# Designing a minibinder against a HEPN domain-containing protein

The target is a HEPN domain-containing protein from Sulfolobaceae.

Target sequence: MAKWFEKSDKDKEVAYLLLDKGYYPEACFHAVMAVELRLKGVLVQTTGGIIYTHSIKRLLDEVAKIKNLQLNDKILDCANYLSLMYLGSRYPEEEIIDMDRSEGEKCVRCMETILSII

Starting binder sequence: STEDMLAALIAGIKDPDKKADAEDLLKSFKIANRLYARVEAVGGPDAPQELADLTDNAQSIYNKIMRIVNNQ

Backbone model:
């Protein structure tokens, strides 16, 4: 259980470092991983089970059901955005996602938004 | 196309904050559509679930854009 949270915290720290250094696609990837690992850690902690998905939206929906959380539009937008960024990292075609500073900053803000409620 | 229709509707939004929000959502809608095409073309064992997730994501984005347009 603590291993999931520890790995999540490390990915968060790396995301901040990479954002500061201008490595925006990489910062976004680590922001996505920080959220995924944290959500999975919560699910392991509360259910003893693991959901084998990389979808931030699916993981967040499951955490919200278990913890009886209300997900406002801002949180849902962030979950949807990070889910798209995960898939973009698996399918790295420049025509799909052009990751500049604005997008890198959005990834990190969305990470912070989701982490703040879980 | 649906993307062109949404762009035209967003161009008519008068509130600059709502317009900026809708423009961000349209960018995400376009990303979802392009990822859908790419995931469909590549295939693989994860593709059915990824395509379903992209469909749900794109529909959620579309509905939110239309909510902004209809409430401005």

All structures and binding effects described here are computed predictions, not laboratory measurements.

## Design 1: p.Lys27Phe/p.Arg38Trp

With p.Lys27Phe/p.Arg38Trp, predicted binding is far weaker than for the starting binder, our first reference. In the binder's second helix, Lys27 and Arg38 form salt bridges with target Glu103 and Glu93, respectively. Phe27 only grazes Glu103, while Trp38 still lies against target Tyr91, Glu93 and Ile96 but has no charge to offer. Binder Val42 also loses touch with Tyr91. The missing salt bridges are a plausible cause, though the two changes cannot be weighed separately.

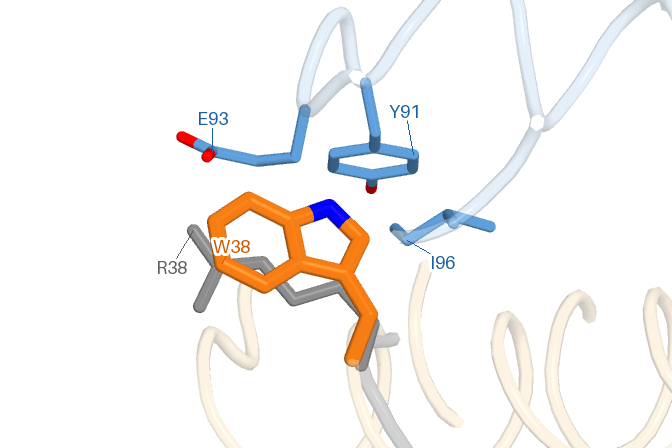
The p.Arg38Trp site with target Tyr91, Glu93 and Ile96, showing the old side chain in gray, the new one in orange and target residues in blue. Throughout, dashed lines are the polar contacts of just the one model drawn; a bond that most other predictions lack is treated as absent in the text.

## Design 2: p.Leu35Glu

The change p.Leu35Glu makes a much poorer predicted binder. Leu35, also in the second helix, nestles against target Leu84, Leu87 and Ile96. With glutamate there, the model cannot place the binder reliably, so the new contacts are unknown. Burying a carboxylate in such a hydrophobic patch would probably be costly.

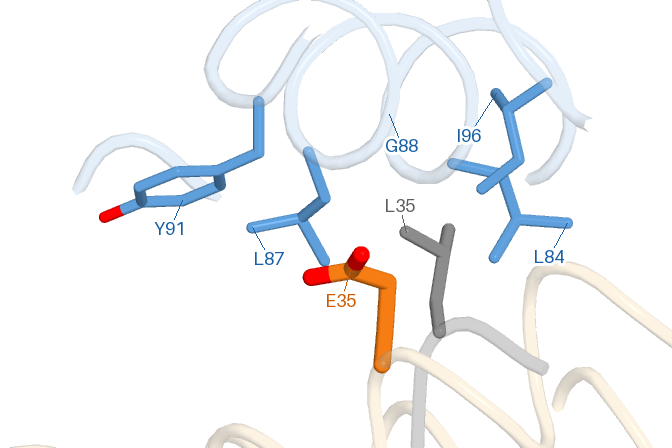
The p.Leu35Glu site with target Leu84, Leu87, Gly88, Tyr91 and Ile96.

## Design 3: p.Lys27Pro

On its own, p.Lys27Pro ranks worse than the reference. Proline gives up the salt bridge to target Glu103 and makes no lasting contact in return. Farther away, binder Ser60 loses its hydrogen bond to target Asn80, and binder Arg67 its salt bridge to target Asp73. Proline can distort a helix, so shape as well as charge may be responsible.

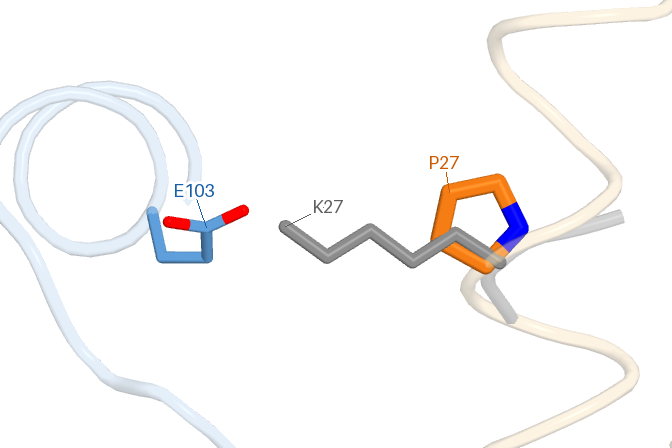
The p.Lys27Pro site with target Glu103.

## Design 4: p.Ser28Asn/p.Gly44Thr

Together, p.Ser28Asn/p.Gly44Thr are predicted to boost binding, and this design becomes the reference. Asn28, in the second helix, only brushes target Tyr81, Leu84 and Lys106, as serine did. In the following loop, Thr44 lightly touches target Arg90 and Tyr91, where glycine had no consistent partner. Binder Ile31 loses contact with target Met85. These shifts do not explain the gain, and neither change can be credited alone.

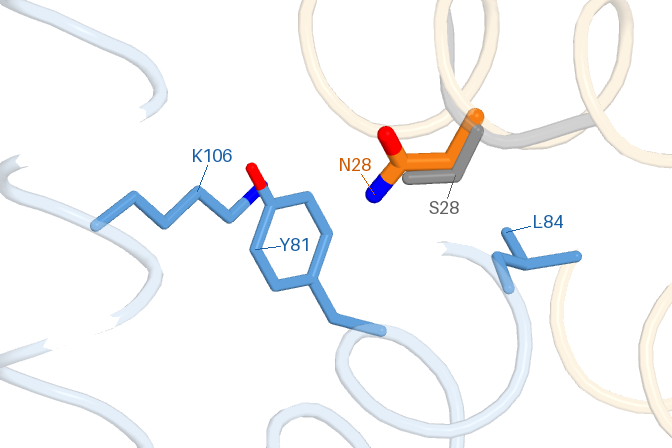
The p.Ser28Asn site with target Tyr81, Leu84 and Lys106.

## Design 5: p.Arg38Lys/p.Gln49Gly

Predicted binding is essentially unchanged by p.Arg38Lys/p.Gln49Gly, so the reference stays. Like arginine, Lys38 rests against target Tyr91 and pairs with target Glu93, suggesting that either positive side chain serves. In the third helix, Gly49 gives up only glutamine's glancing contact with target Arg58.

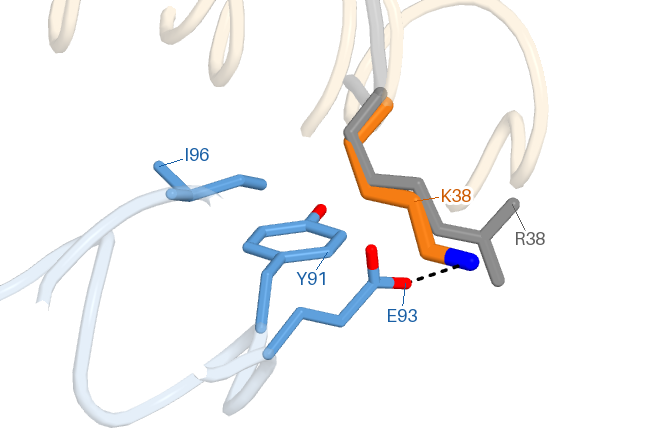
The p.Arg38Lys site with target Tyr91, Glu93 and Ile96.

## Design 6: p.Asn63Asp

With p.Asn63Asp, the binder ranks level with the reference, and the change is not kept. Neither side chain at this third-helix position consistently reaches the target, so the added charge apparently has little to act on.

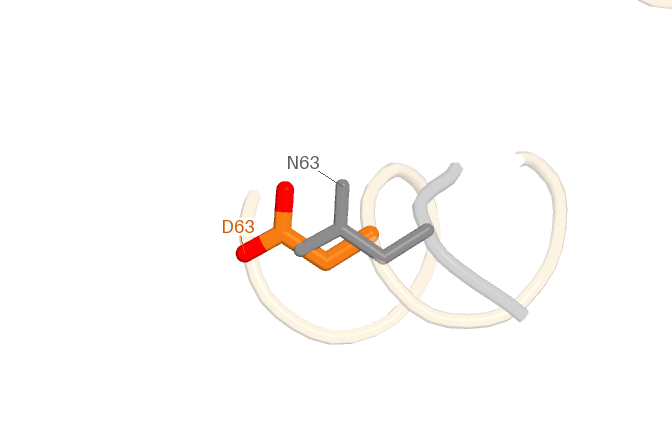
The p.Asn63Asp site, with no target residue close enough to be drawn.

## Design 7: p.Leu54Ala

A binder carrying p.Leu54Ala is far less likely to bind, by the model. From the third helix, Leu54 presses against target Leu87, which alanine hardly reaches. Binder Asn57 loses its contacts with target Asn80, while binder Leu35 and Val39 pick up target Gly88 and Leu87, respectively. The likely lesson is that this rearrangement cannot replace leucine's hydrophobic bulk.

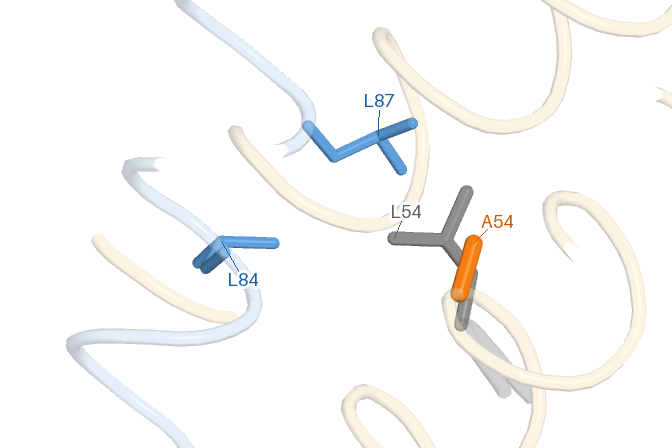
The p.Leu54Ala site with target Leu84 and Leu87.

## Design 8: p.Asp24Tyr/p.Asn57Asp

The pair p.Asp24Tyr/p.Asn57Asp is predicted to diminish binding. In the second helix, Tyr24 trades aspartate's salt bridge with target Lys106 for plain packing and a hydrogen bond to target Glu103. In the third, Asp57 still hydrogen-bonds to target Asn80, but loses asparagine's bond to that residue's backbone and its packing against Asn80 and Leu84.

Binder Ile31 also leaves target Leu84, although binder Asp53 gains contacts with target Thr53 and Ser55, and binder Asp56 with target Arg58. Poorer coverage of Leu84 may matter, but either change could be responsible.

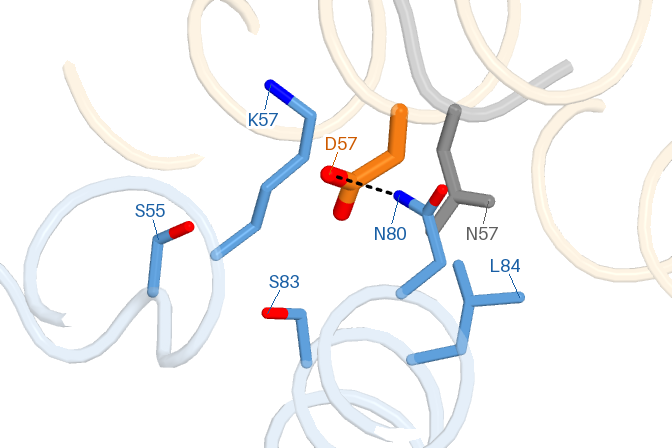
The p.Asn57Asp site with target Ser55, Lys57, Asn80, Ser83 and Leu84.

## Design 9: p.Glu40Lys

The charge reversal p.Glu40Lys has no appreciable effect on predicted binding and is set aside. Position 40 belongs to the binder's second helix, but neither residue engages the target, which probably explains the tolerance.

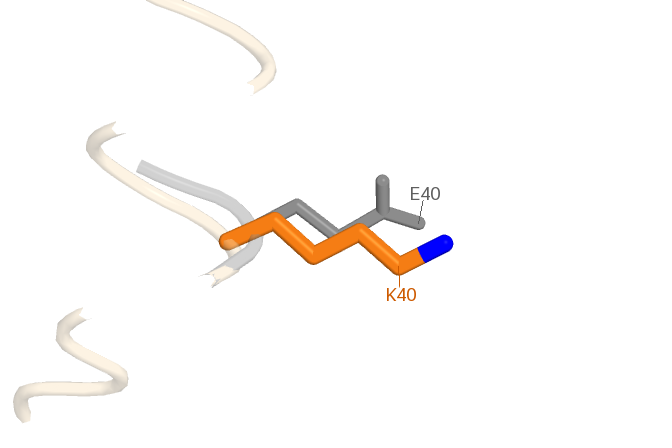
The p.Glu40Lys site, with no target residue near enough to show.

## Design 10: p.Lys64Leu

With p.Lys64Leu, predicted binding is much stronger, and this design is the new reference. Lys64, in the third helix, forms a salt bridge with target Asp77. Leucine gives that up and settles against target Asp73, Leu76 and Asp77.

Elsewhere, binder Leu25 and Ala32 gain contact with target Asp77 and Leu84, respectively, and the backbone of binder Ala52 hydrogen-bonds to target Arg58. Binder Asn57 loses its packing and backbone bond with target Asn80. Covering Leu76 and the nonpolar parts of the nearby aspartates seems worth more than an ion pair, which must compete with water.

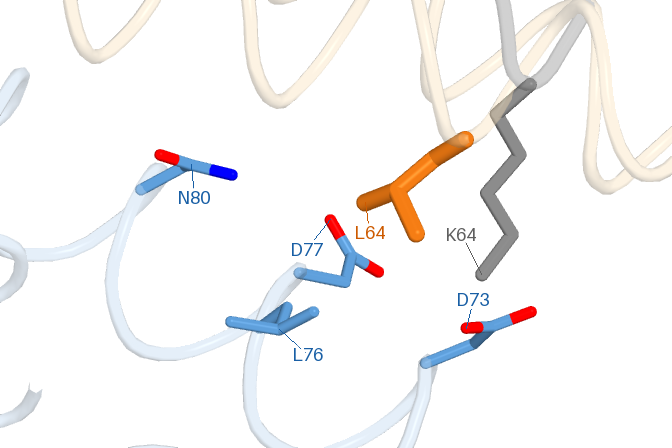
The p.Lys64Leu site with target Asp73, Leu76, Asp77 and Asn80.

## Design 11: p.Asp46Glu

The change p.Asp46Glu ranks alongside the reference and is not adopted. Binder Asp46, early in the third helix, lies against target Arg90 and forms a salt bridge with it. Glutamate loses the close packing but keeps the bridge, so either length of acid appears to fit.

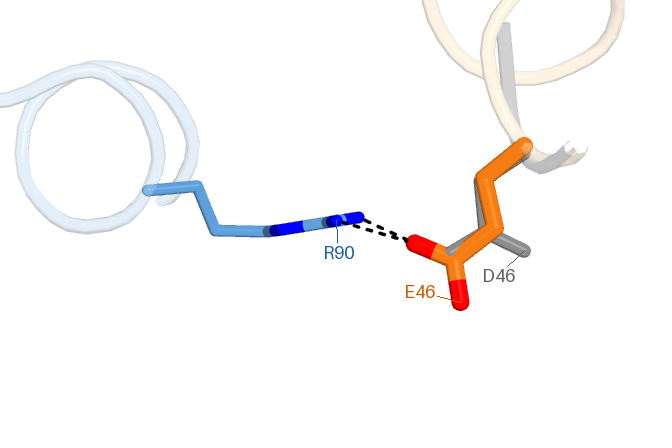
The p.Asp46Glu site with target Arg90.

## Design 12: p.Ile61Leu

Neither a better nor a poorer predicted binder results from p.Ile61Leu, and Ile61 stays. Both isomers lean from the third helix onto target Asn80, suggesting that the contact is insensitive to where the side chain branches.

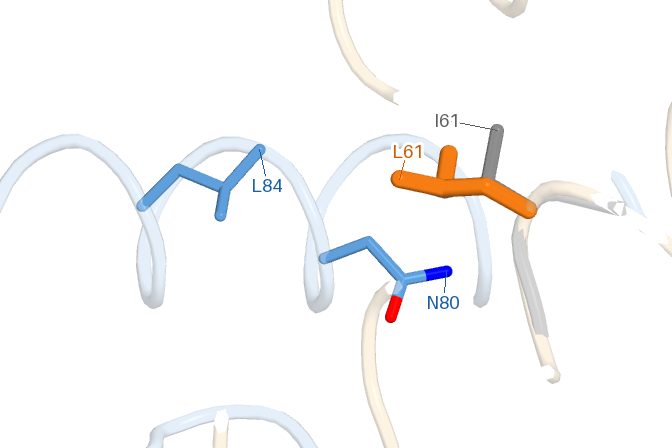
The p.Ile61Leu site with target Asn80 and Leu84.

## Design 13: p.Thr44Arg/p.Asp46Gln

With p.Thr44Arg/p.Asp46Gln, the binder is about as likely to bind as the reference, by the model, and neither change is kept. Gln46 only skims target Arg90, and the salt bridges to it from binder positions 46 and 50 disappear. Arg44 goes beyond threonine's light touch, lying against target Tyr91 and hydrogen-bonding to the Arg90 backbone, although this brings like charges together. Gains and losses may cancel.

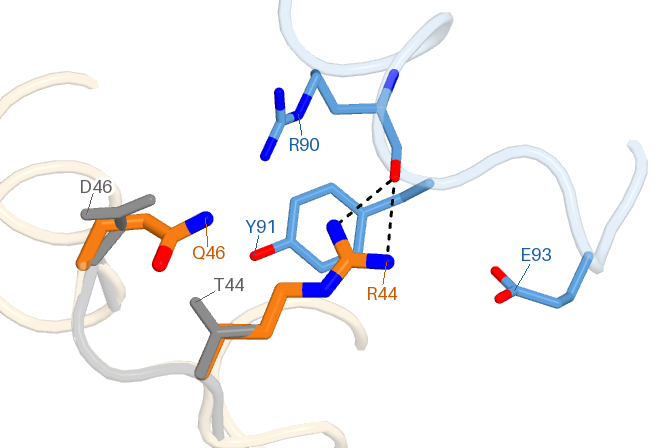
The p.Thr44Arg/p.Asp46Gln sites with target Arg90, Tyr91 and Glu93.

## Design 14: p.Asp46Met

The single change p.Asp46Met ranks far worse than the reference. Methionine abandons target Arg90 for Tyr91. Binder Ala32 and Leu35 lose target Leu84, and binder Arg34 loses target Ile96, while binder Asp24 pairs with target Lys106 but approaches the like-charged Asp77. Since design 13 tolerates losing the Arg90 salt bridge, the wider disruption of hydrophobic packing may be the better explanation.

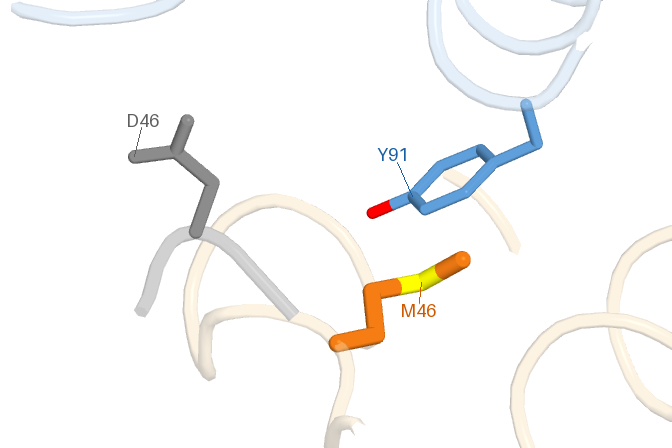
The p.Asp46Met site with target Tyr91, with the old binder laid onto the new pose.

## Design 15: p.Leu25Met

Predicted binding holds steady with p.Leu25Met, so Leu25 is retained. Either side chain reaches from the second helix to target Asp77. Binder Asp24 gains a salt bridge with target Lys106 but also comes near Asp77, an attraction and a repulsion that may offset each other.

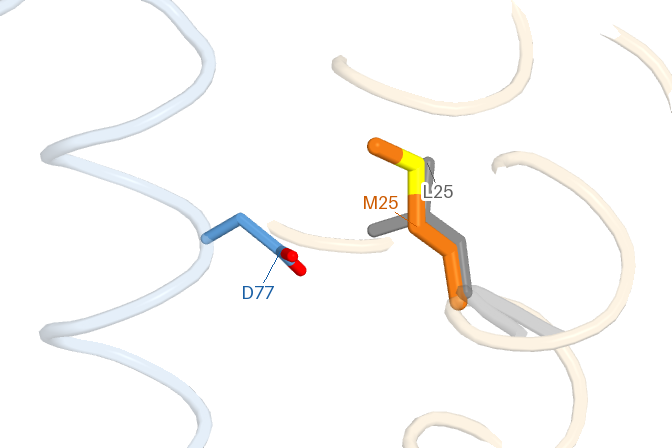
The p.Leu25Met site with target Asp77.

## Design 16: p.Thr44Gln

The loop change p.Thr44Gln leaves the ranking much as it is and is not carried forward. Glutamine hydrogen-bonds to target Arg90, whereas threonine only grazes Arg90 and Tyr91. An extra hydrogen bond from a loop apparently need not improve predicted binding.

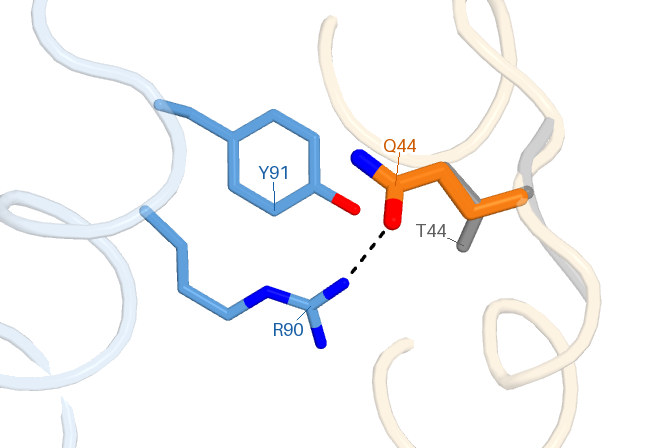
The p.Thr44Gln site with target Arg90 and Tyr91.

## The final design

The best overall is design 10, carrying p.Ser28Asn/p.Gly44Thr/p.Lys64Leu. It ranks far better than the starting binder, and the model is confident in its interface.

Final binder sequence: STEDMLAALIAGIKDPDKKADAEDLLKNFKIANRLYARVEAVGTPDAPQELADLTDNAQSIYNLIMRIVNNQ

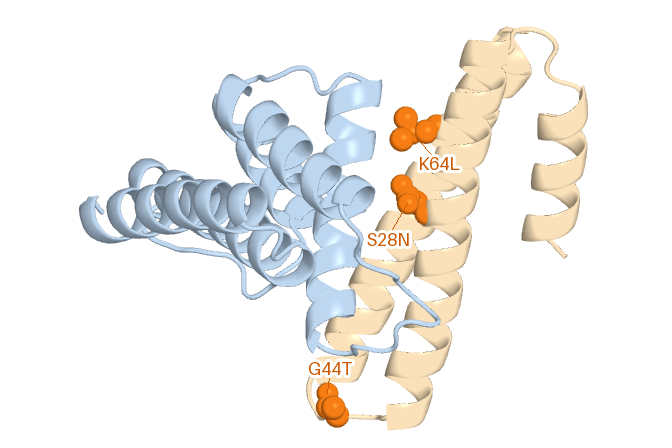
The whole final complex, with the target in pale blue, the binder in pale orange and the side chains that differ from the start as orange spheres.

## What this target wants from a binder

The predictions favor a hydrophobic center. Binder Leu35 and Leu54 cover the patch formed by target Leu84, Leu87 and Ile96, supported by binder Ile31 and Ala32, while binder Val39 and Val42 meet target Tyr91. At binder position 64, leucine reaching target Leu76 is strongly preferred to lysine, despite the acidic neighbors.

Around that center, the favored design matches charges. Binder Lys27 faces target Glu103, and binder position 38 offers arginine or lysine to target Glu93. Aspartate or glutamate at binder position 46 meets target Arg90, as does binder Glu50. Binder Asn57 and Ser60 hydrogen-bond to target Asn80. Binder Asp53 and Asp56 pair with target Arg58, and binder Arg67 with target Asp73, though none of these last five is changed alone.

Binder Asn28 and Thr44 are favored as a pair, while positions 25, 40, 44, 61 and 63 tolerate the alternatives tried. The predictions argue against a negative charge at 35, a small side chain at 54, proline at 27 and methionine at 46. They also disfavor aromatics at 27 and 38 together, and Tyr24 combined with Asp57.